The target was a Roadblock/LAMTOR2 domain-containing protein from a Candidatus Helarchaeota archaeon.

Target sequence: MQDSVVQGRLGVIVEDICLNANVTLIGWALFDAEGLPLYSKFKTDEEEFGAMAANILGIYKRIQALTGSCYYFPKRNIFLHRIKIGTQYFVLTIAIEKNIRNHGLVAMQILKYEKRILEILSVKVS

Starting minibinder sequence: MVRVELPLGPSLVRINIELPEEDEEELERQLSKVLSSEYPSDEARFDAVLDVIEGFDVENATLEIAVDGKEFGTWDDD

Predicted structure:
């Protein structure tokens, strides 16, 4: 499967997550374990989010049951969700405009789409 | 579920931990001991919190970081 097709399918899922949670998407990316972007729709701050993704994955490796986290900034919330395929780790990162009422719905939507996200990424990794 | 909150530099960190009900009281007890102890830094205390959690059979966990504040969102509690 071409990378542009994988990125397009993930983008639709991320947009659906945000639509269903009634939040405004700022950007998203998929980072590898080193914090390098495989796919990115961030226009700014990508390296900073990559560093956050790599750092948080270090914590996820200590506590295997820890799969998701959220940073609450003054103007935005950043969700980081661990994706594990075999021995490989990735971090799906979703940034939304600040929404203290609906942010928990984003986490729920990520979990609802998790199997589909894994299926898309398993084709790429295989 | 057990919830622990602690400062980490300018941020407030919250960890939400799901584990067997029979283990909740002991986890809370050990976390309270860490939180009330003196450490050289916030990072050292956070590391000790992680060490405690690693000793339990955790079923699920989430991490929240409130940067430069104390505002957390609702994490599937309401």
């Amino acid at each position: 499967m071409q990378d542009s097709v994988v990125q397009g399918r993930l983008g639709v899922i991320v947009e659906d997550i945000c639509l269903n949670a009634n939040v405004t998407l700022i950007g998203w990316a998929l980072f590898d374990a080193e914090g390098l972007p495989l796919y990115s729709k961030f226009k700014t701050d990508e390296e900073e989010f990559g560093a956050m993704a790599a750092n948080i994955l270090g914590i996820y490796k200590r506590i295997q049951a820890l799969t998701g986290s959220c940073y609450y900034f003054p103007k935005r919330n950043i969700f980081l969700h661990r994706i594990k395929i075999g021995t490989q780790y990735f971090v799906l990162t979703i940034a939304i405009e600040k929404n203290i009422r609906n942010h928990g719905l984003v986490a729920m939507q990520i979990l609802k789409y998790e199997k589909r996200i894994l299926e898309i990424l398993s084709v790429k990794v295989s | 579920m057990v919830r622990v909150e602690l400062p980490l530099g300018p941020s407030l960190v919250r960890i939400n931990i799901e584990l067997p009900e029979e283990d909740e009281e002991e986890l809370e007890r050990q976390l309270s001991k860490v939180l009330s102890s003196e450490y050289p830094s916030d990072e050292a205390r956070f590391d000790a919190v992680l060490d405690v959690i690693e000793g339990f059979d955790v079923e699920n966990a989430t991490l929240e970081i409130a940067v430069d504040g104390k505002e957390f969102g609702t994490w599937d509690d309401d």

Every structure and outcome described here was computationally predicted, and none was measured in a laboratory.

The first variant made two substitutions in the binder, A61→V in strand 3 and F72→P in the following loop. A61 lay against target L66 and shared a backbone hydrogen bond with target A65, while F72 rested on target Y72. The pair scored above the starting design and was kept. V61 reached target I63, A65 and L66 and added a backbone bond to target T67, whereas P72 made no lasting contact. The fuller packing of valine probably helped, though this variant alone could not separate the substitutions.

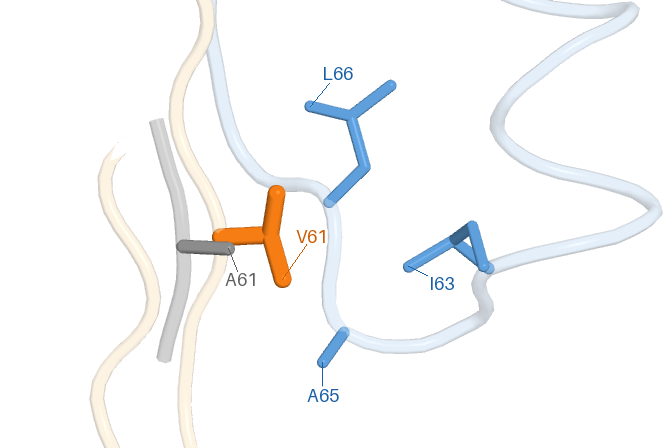
A61→V beside target I63, A65 and L66, with the old side chain in gray, the new one in orange and target residues in blue. Each close-up shows one of several predicted models, with close polar atoms joined by dashes; the text counts only contacts that most of the models share.

Next came L50→Q, E54→Q, E59→D and L63→M. In helix 2, L50 covered target I59 and R62, and E54 formed a salt bridge with that arginine. In strand 3, E59 grazed target A65, and L63 touched target L66 and S69. This variant scored far below the best design so far, and the binder could not be placed reliably. Losing a hydrophobic contact and a charge pair together may have undermined the helix's hold.

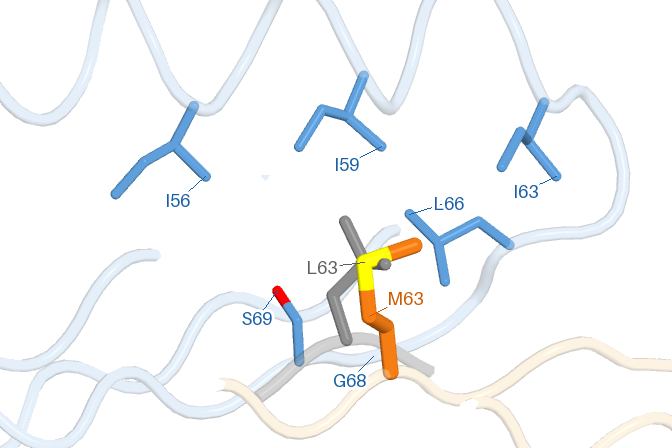
L63→M among target I56, I59, I63, L66, G68 and S69.

Another variant combined L50→E, V61→K, V67→Y and E71→Y. L50 sat on target I59 and R62, V61 on target I63, A65 and L66, and V67 on target F73, while E71 had no regular partner. The result was a score far below the best design so far, with no trustworthy model of the complex. Putting charges at two hydrophobic contacts was a plausible cause, since burying a charge means stripping away its water.

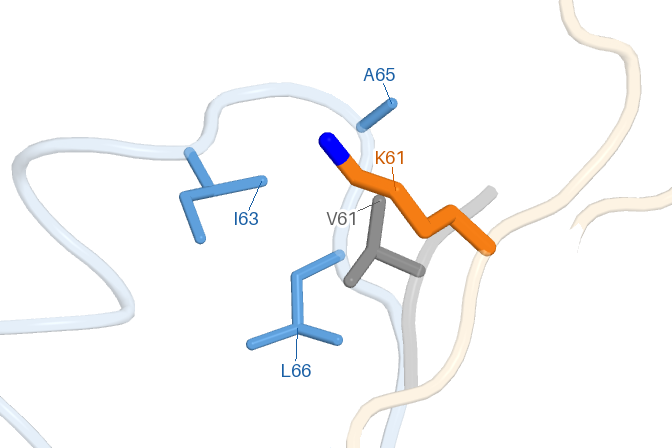
V61→K with target I63, A65 and L66.

D47→G, L50→H, V58→Y and L63→Q were tried together. D47 had paired with target R62, L50 had covered target I59 and R62, V58 had brushed target A65, and L63 had met target L66 and S69. The set scored far below the best design so far. No dependable arrangement emerged, so I could only suspect that glycine loosened the helix and that polar side chains were poor replacements for the leucines.

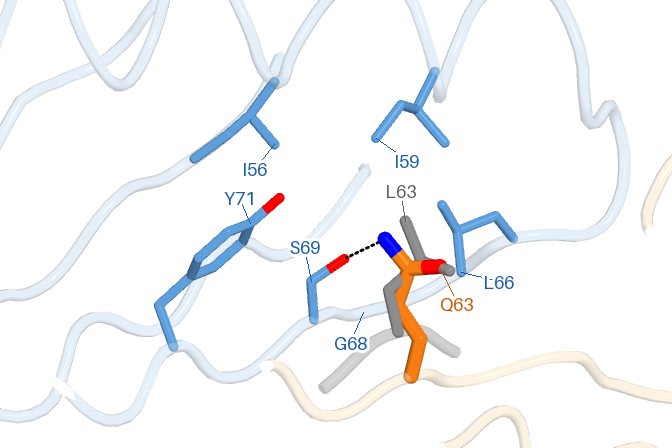
L63→Q surrounded by target I56, I59, L66, G68, S69 and Y71.

Strand 3 then received E59→A, V61→I, A66→V and V67→M. E59 and A66 only skimmed target A65 and Y72, respectively, while V61 sat among target I63, A65 and L66, and V67 leaned on target F73. This combination scored far below the best design so far. I61 preserved valine's contacts and M67 additionally reached target Y71, but binder I53 left target I63. Extra bulk on the strand may have disturbed the helix, although the contacts hardly accounted for so large a drop.

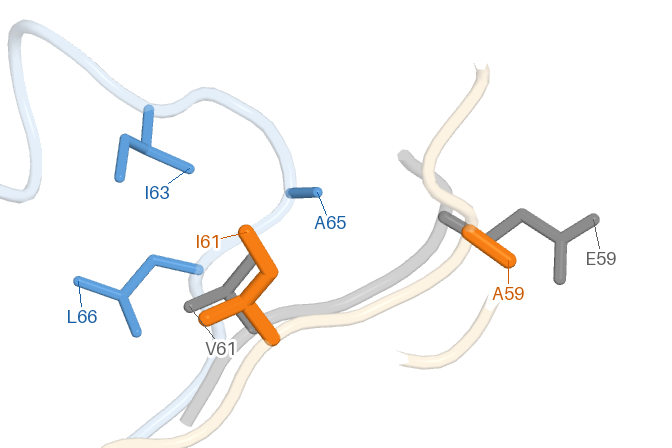
V61→I and E59→A near target I63, A65 and L66.

The single substitution V61→A restored the starting residue where valine had touched target I63, A65 and L66. It scored below the best design so far. Alanine retained the contact with target L66 but lost the wider packing and the backbone bond to target T67. Renewed contacts of binder V58 with target A65 and binder L63 with target I56 did not compensate. Because P72 was still present, this isolated a benefit of valine, which likely filled the site better.

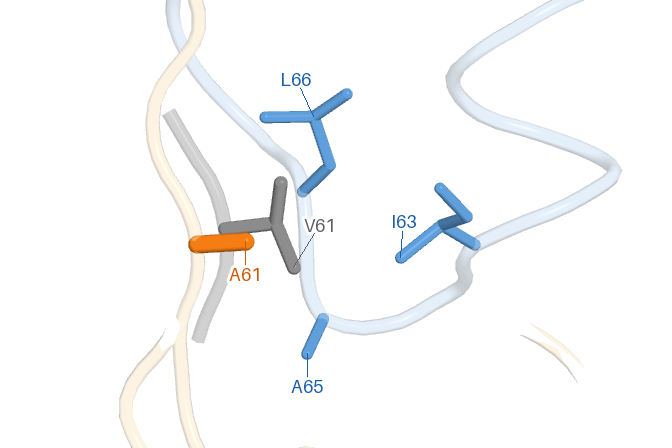
V61→A facing target I63, A65 and L66.

The next variant carried P10→N, L12→I, V58→A and K70→E. Of the old residues, only V58 had a persistent contact, a glancing one with target A65. It scored above the best design so far, and all four substitutions were carried forward. E70, in the loop after strand 3, now lay against target Y72, F73 and P74 and formed a salt bridge with target K98. The backbone of binder G73 also bonded to target Y72. The other substituted residues gained nothing, so replacing a like charge with an opposite one near the target's lysine was the likeliest explanation, though it was not tested alone.

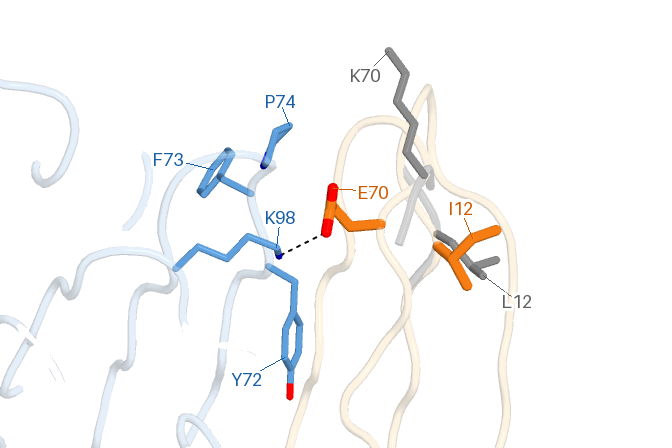
K70→E and L12→I, shown with target Y72, F73, P74 and K98.

R14→T, E54→A, N60→E and L63→M followed. R14 had no steady partner, E54 was paired with target R62, N60 hydrogen-bonded to target T67, and L63 touched target S69. Together they scored below the best design so far. A54 lost the salt bridge and E60 the hydrogen bond, while M63 kept the strand's backbone bonds and contacted target I59. Binder G73 also let go of target Y72. The missing polar interactions seemed the most probable cost.

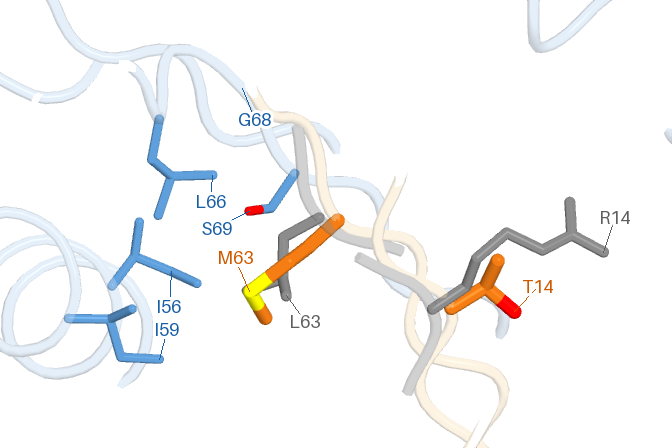
L63→M and R14→T, shown with target I56, I59, L66, G68 and S69.

In another variant, F46→V, N60→Q, V61→T and G73→D were combined. F46 had rested on target I59 and V61 on target I63, A65 and L66, while N60 and G73 had bonded to target T67 and Y72, respectively. The score fell far below that of the best design so far. Q60 kept its hydrogen bond and T61 most of its packing, but V46 and D73 lost touch with the target, and binder I53 left target I63. Valine was perhaps too short to replace phenylalanine, and the loop may have needed glycine's flexibility.

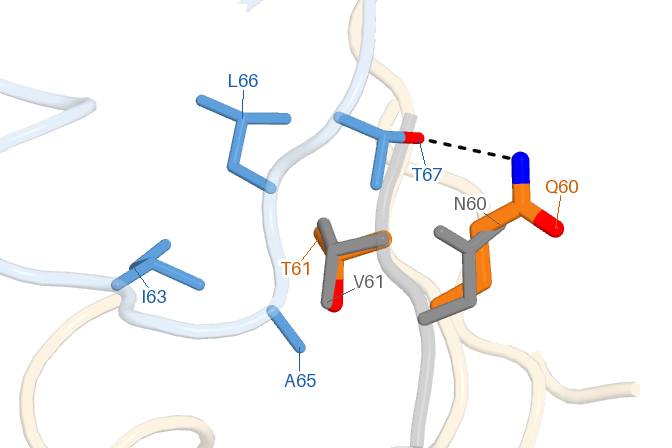
V61→T and N60→Q alongside target I63, A65, L66 and T67.

I65→V trimmed a strand 3 residue that lay against target Y71 and made backbone bonds with target C70 and Y72. This variant scored above the best design so far and replaced it. Valine, which also suits a β-strand, made the same interactions, so its contacts did not explain the gain.

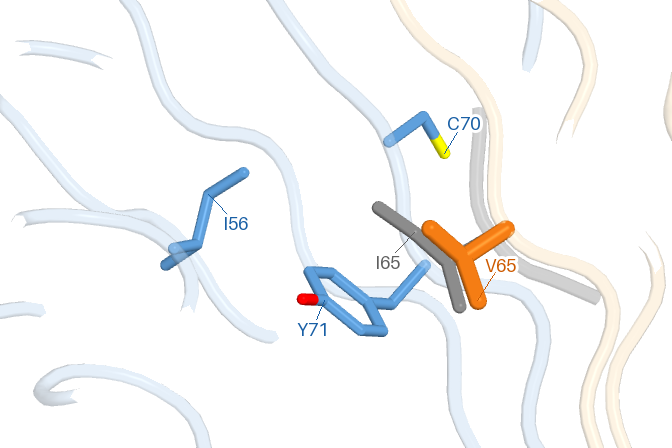
I65→V next to target I56, C70 and Y71.

D47→K reversed the charge of a helix residue that held target R62 through a salt bridge and a backbone hydrogen bond. It scored about level with the best design so far, and D47 was retained. Lysine made only marginal contact with the arginine. That salt bridge appeared dispensable, possibly because binder D51 and E54 still supplied negative charge.

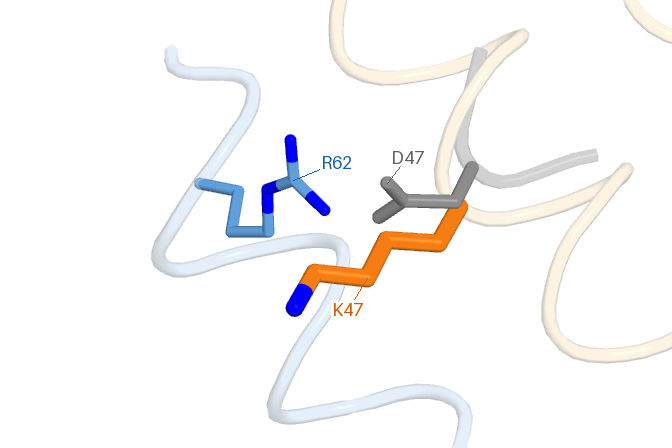
D47→K beside target R62.

E54→A was then made alone, at a glutamate that lay across target R62 and I63 and formed a salt bridge with the arginine. It scored far below the best design so far. Alanine scarcely reached either residue, and elsewhere binder L63 lost contact with target I59 and binder G73 with target Y72. E54 thus mattered more than D47, perhaps because its longer side chain provided packing as well as charge.

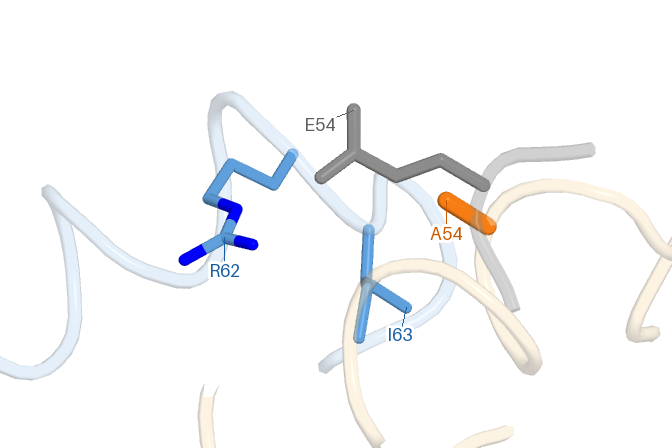
E54→A opposite target R62 and I63.

The next set was L50→I, N60→D, V61→N and E70→R. L50 had covered target I59, R62 and I63, N60 and V61 had gripped the target loop from I63 to T67, and E70 had paired with target K98. This variant scored far below the best design so far and gave no credible placement of the binder. An arginine facing the target's lysine and a polar residue replacing V61 were both plausible liabilities, but neither could be singled out.

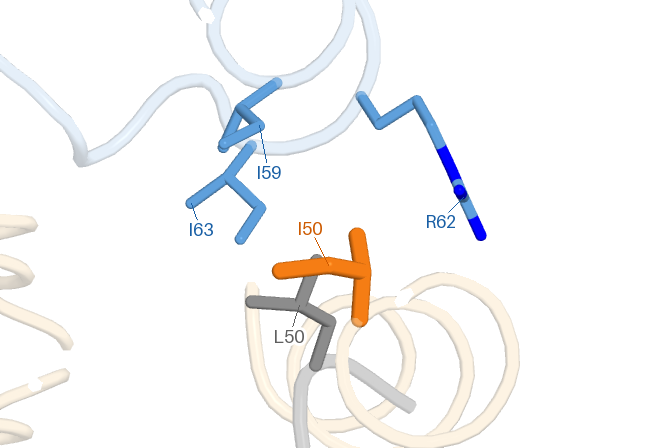
L50→I with target I59, R62 and I63.

L50→H changed only the leucine resting on target I59, R62 and I63. Its score was far below that of the best design so far. Histidine hydrogen-bonded to target R62 but no longer touched target I59. Along the helix, binder F46 also left that isoleucine, D47 lost its backbone bond to the arginine, and D51 lost its salt bridge. New hydrogen bonds apparently could not replace the nonpolar fit that seated the helix.

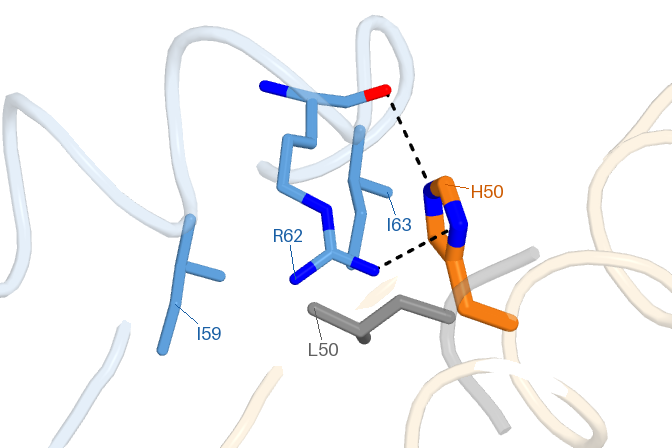
L50→H against target I59, R62 and I63.

L50→D, N60→L, V61→Y and G73→L came as a group. L50 and V61 had shared the target surface around I63, while N60 and G73 had bonded to target T67 and Y72, respectively. The group scored far below the best design so far, and the binder shifted on the target. D50 touched only target I63, L60 met target T67 without a hydrogen bond, Y61 lost the backbone bond to target A65, and L73 disengaged. Binder F46, D47 and D51 suffered the same losses as with H50, suggesting that removing the leucine contributed.

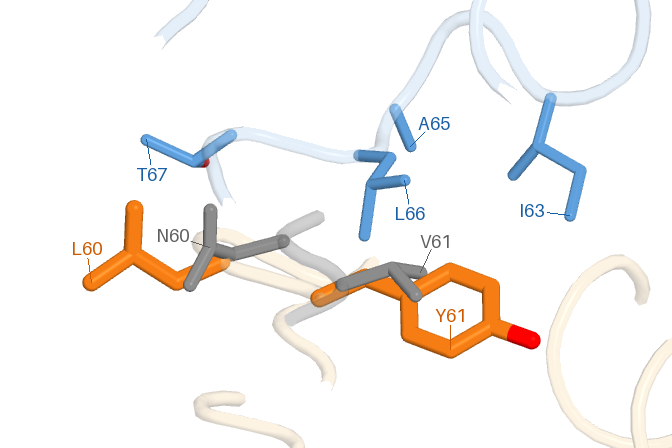
V61→Y and N60→L near target I63, A65, L66 and T67.

L50→W put a large aromatic side chain where leucine had contacted target I59, R62 and I63. It scored far below the best design so far. Tryptophan settled on target I63 and L66, binder F46 moved from target I59 to I63, and binder D47 and D51 lost interactions with target R62. Hydrophobicity alone seemed insufficient here, and leucine's size and shape probably mattered too.

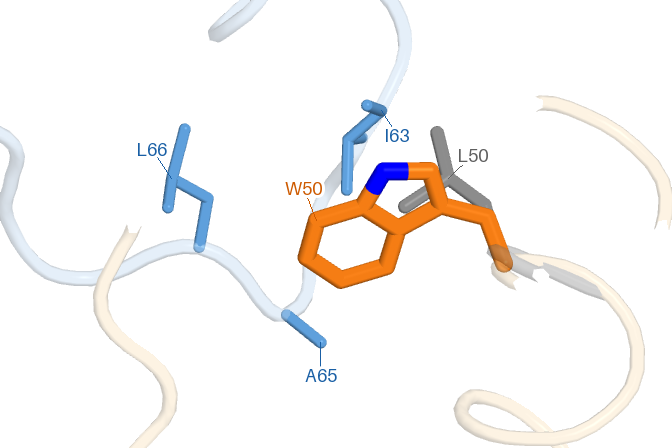
L50→W with target I63, A65 and L66, the old binder superimposed on the new pose.

L63→M, V65→I, D76→F and D78→Q were introduced together. L63 had touched target I59 and S69 and V65 target Y71, while neither C-terminal aspartate had a stable contact. The variant scored above the best design so far, and all four substitutions were kept. F76 lay over target G68 and S69, and neighboring binder W75 gained target G104. M63 retained target I59 and its backbone bonds, I65 matched valine's contacts, and Q78 stayed free. An aromatic ring can lie close over a glycine, so F76 was an attractive explanation, but its contribution was not isolated.

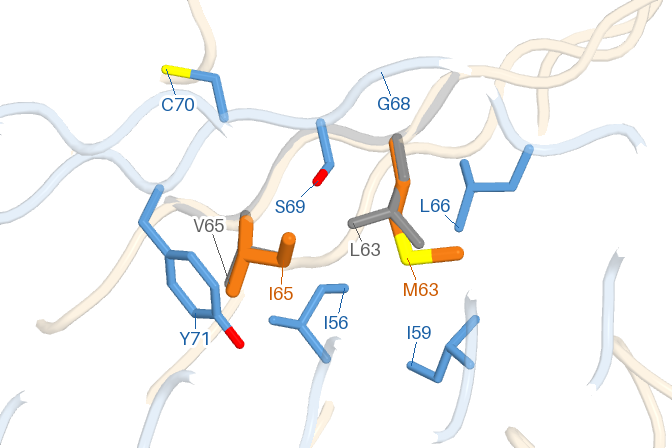
L63→M and V65→I among target I56, I59, L66, G68, S69, C70 and Y71.

E54→A was next paired with M63→I. E54 had engaged target R62 and I63, and M63 had rested on target I59. The pair scored below the best design so far. The new isoleucine reached target I59 and L66, and binder I53 and A66 picked up target I63 and Y72, respectively, but A54 could form no salt bridge. As in the earlier variants with this alanine, losing the glutamate was the probable cost.

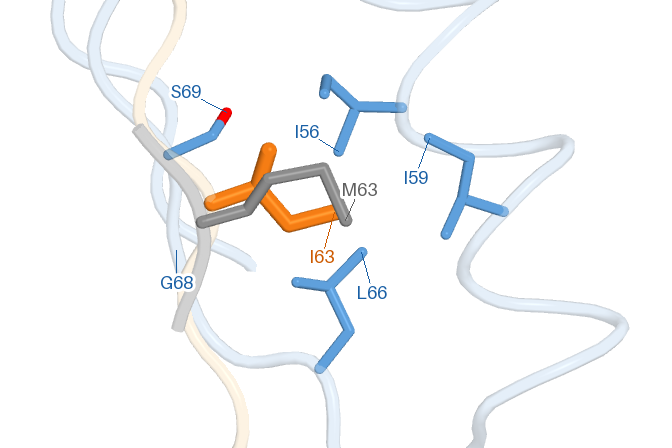
M63→I amid target I56, I59, L66, G68 and S69.

A58→M lengthened a loop residue that only grazed target A65. The score was essentially unchanged from the best design so far, and alanine stayed. Methionine made fuller contact with target A65, but that contact was presumably too peripheral to matter.

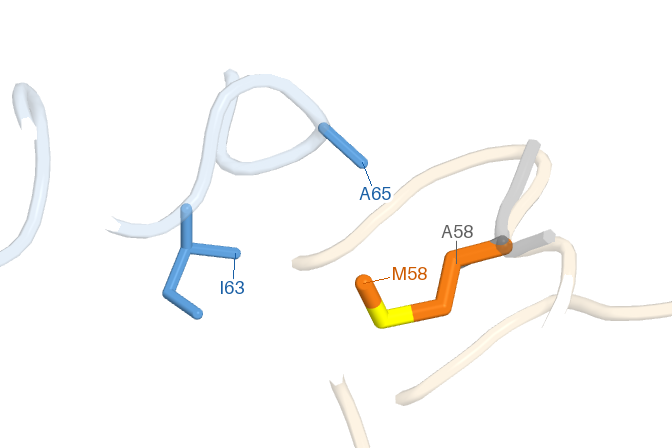
A58→M near target I63 and A65.

The best design overall was the variant that introduced F76, and it scored far above the start, with a confidently predicted interface. It carried P10→N, L12→I, V58→A, A61→V, L63→M, K70→E, F72→P, D76→F and D78→Q, with position 65 back at isoleucine.

Final sequence: MVRVELPLGNSIVRINIELPEEDEEELERQLSKVLSSEYPSDEARFDAVLDVIEGFDAENVTMEIAVDGEEPGTWFDQ

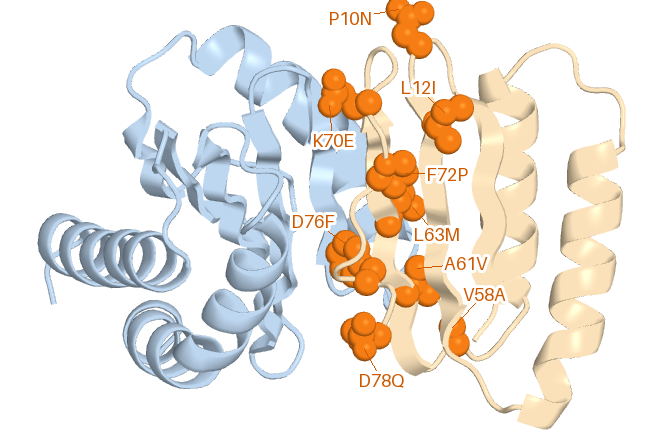
The final complex, with the target in pale blue, the binder in pale orange and side chains that differ from the start as orange spheres.

The predictions favored a binder that paired a strand with the target's G68 to Y72 strand and laid a helix across target I59, R62 and I63. Binder positions 63, 65 and 67 supplied the backbone pairing, with leucine or methionine at 63, isoleucine or valine at 65, and valine at 67. Valine at 61 suited the target's adjoining loop better than alanine, with binder N60 bonding to target T67 beside it. On the binder's helix, the clearest preferences were leucine at 50 and glutamate at 54, accompanied by F46 on target I59, while position 47 tolerated a reversed charge. Less certainly, because they changed only in groups, the predictions favored an acid at binder position 70 facing target K98, glycine at 73, and an aromatic residue at 76 next to W75. They disfavored polar or oversized side chains at 50, removal of the glutamate at 54, and combinations that put polar or bulkier residues at 61.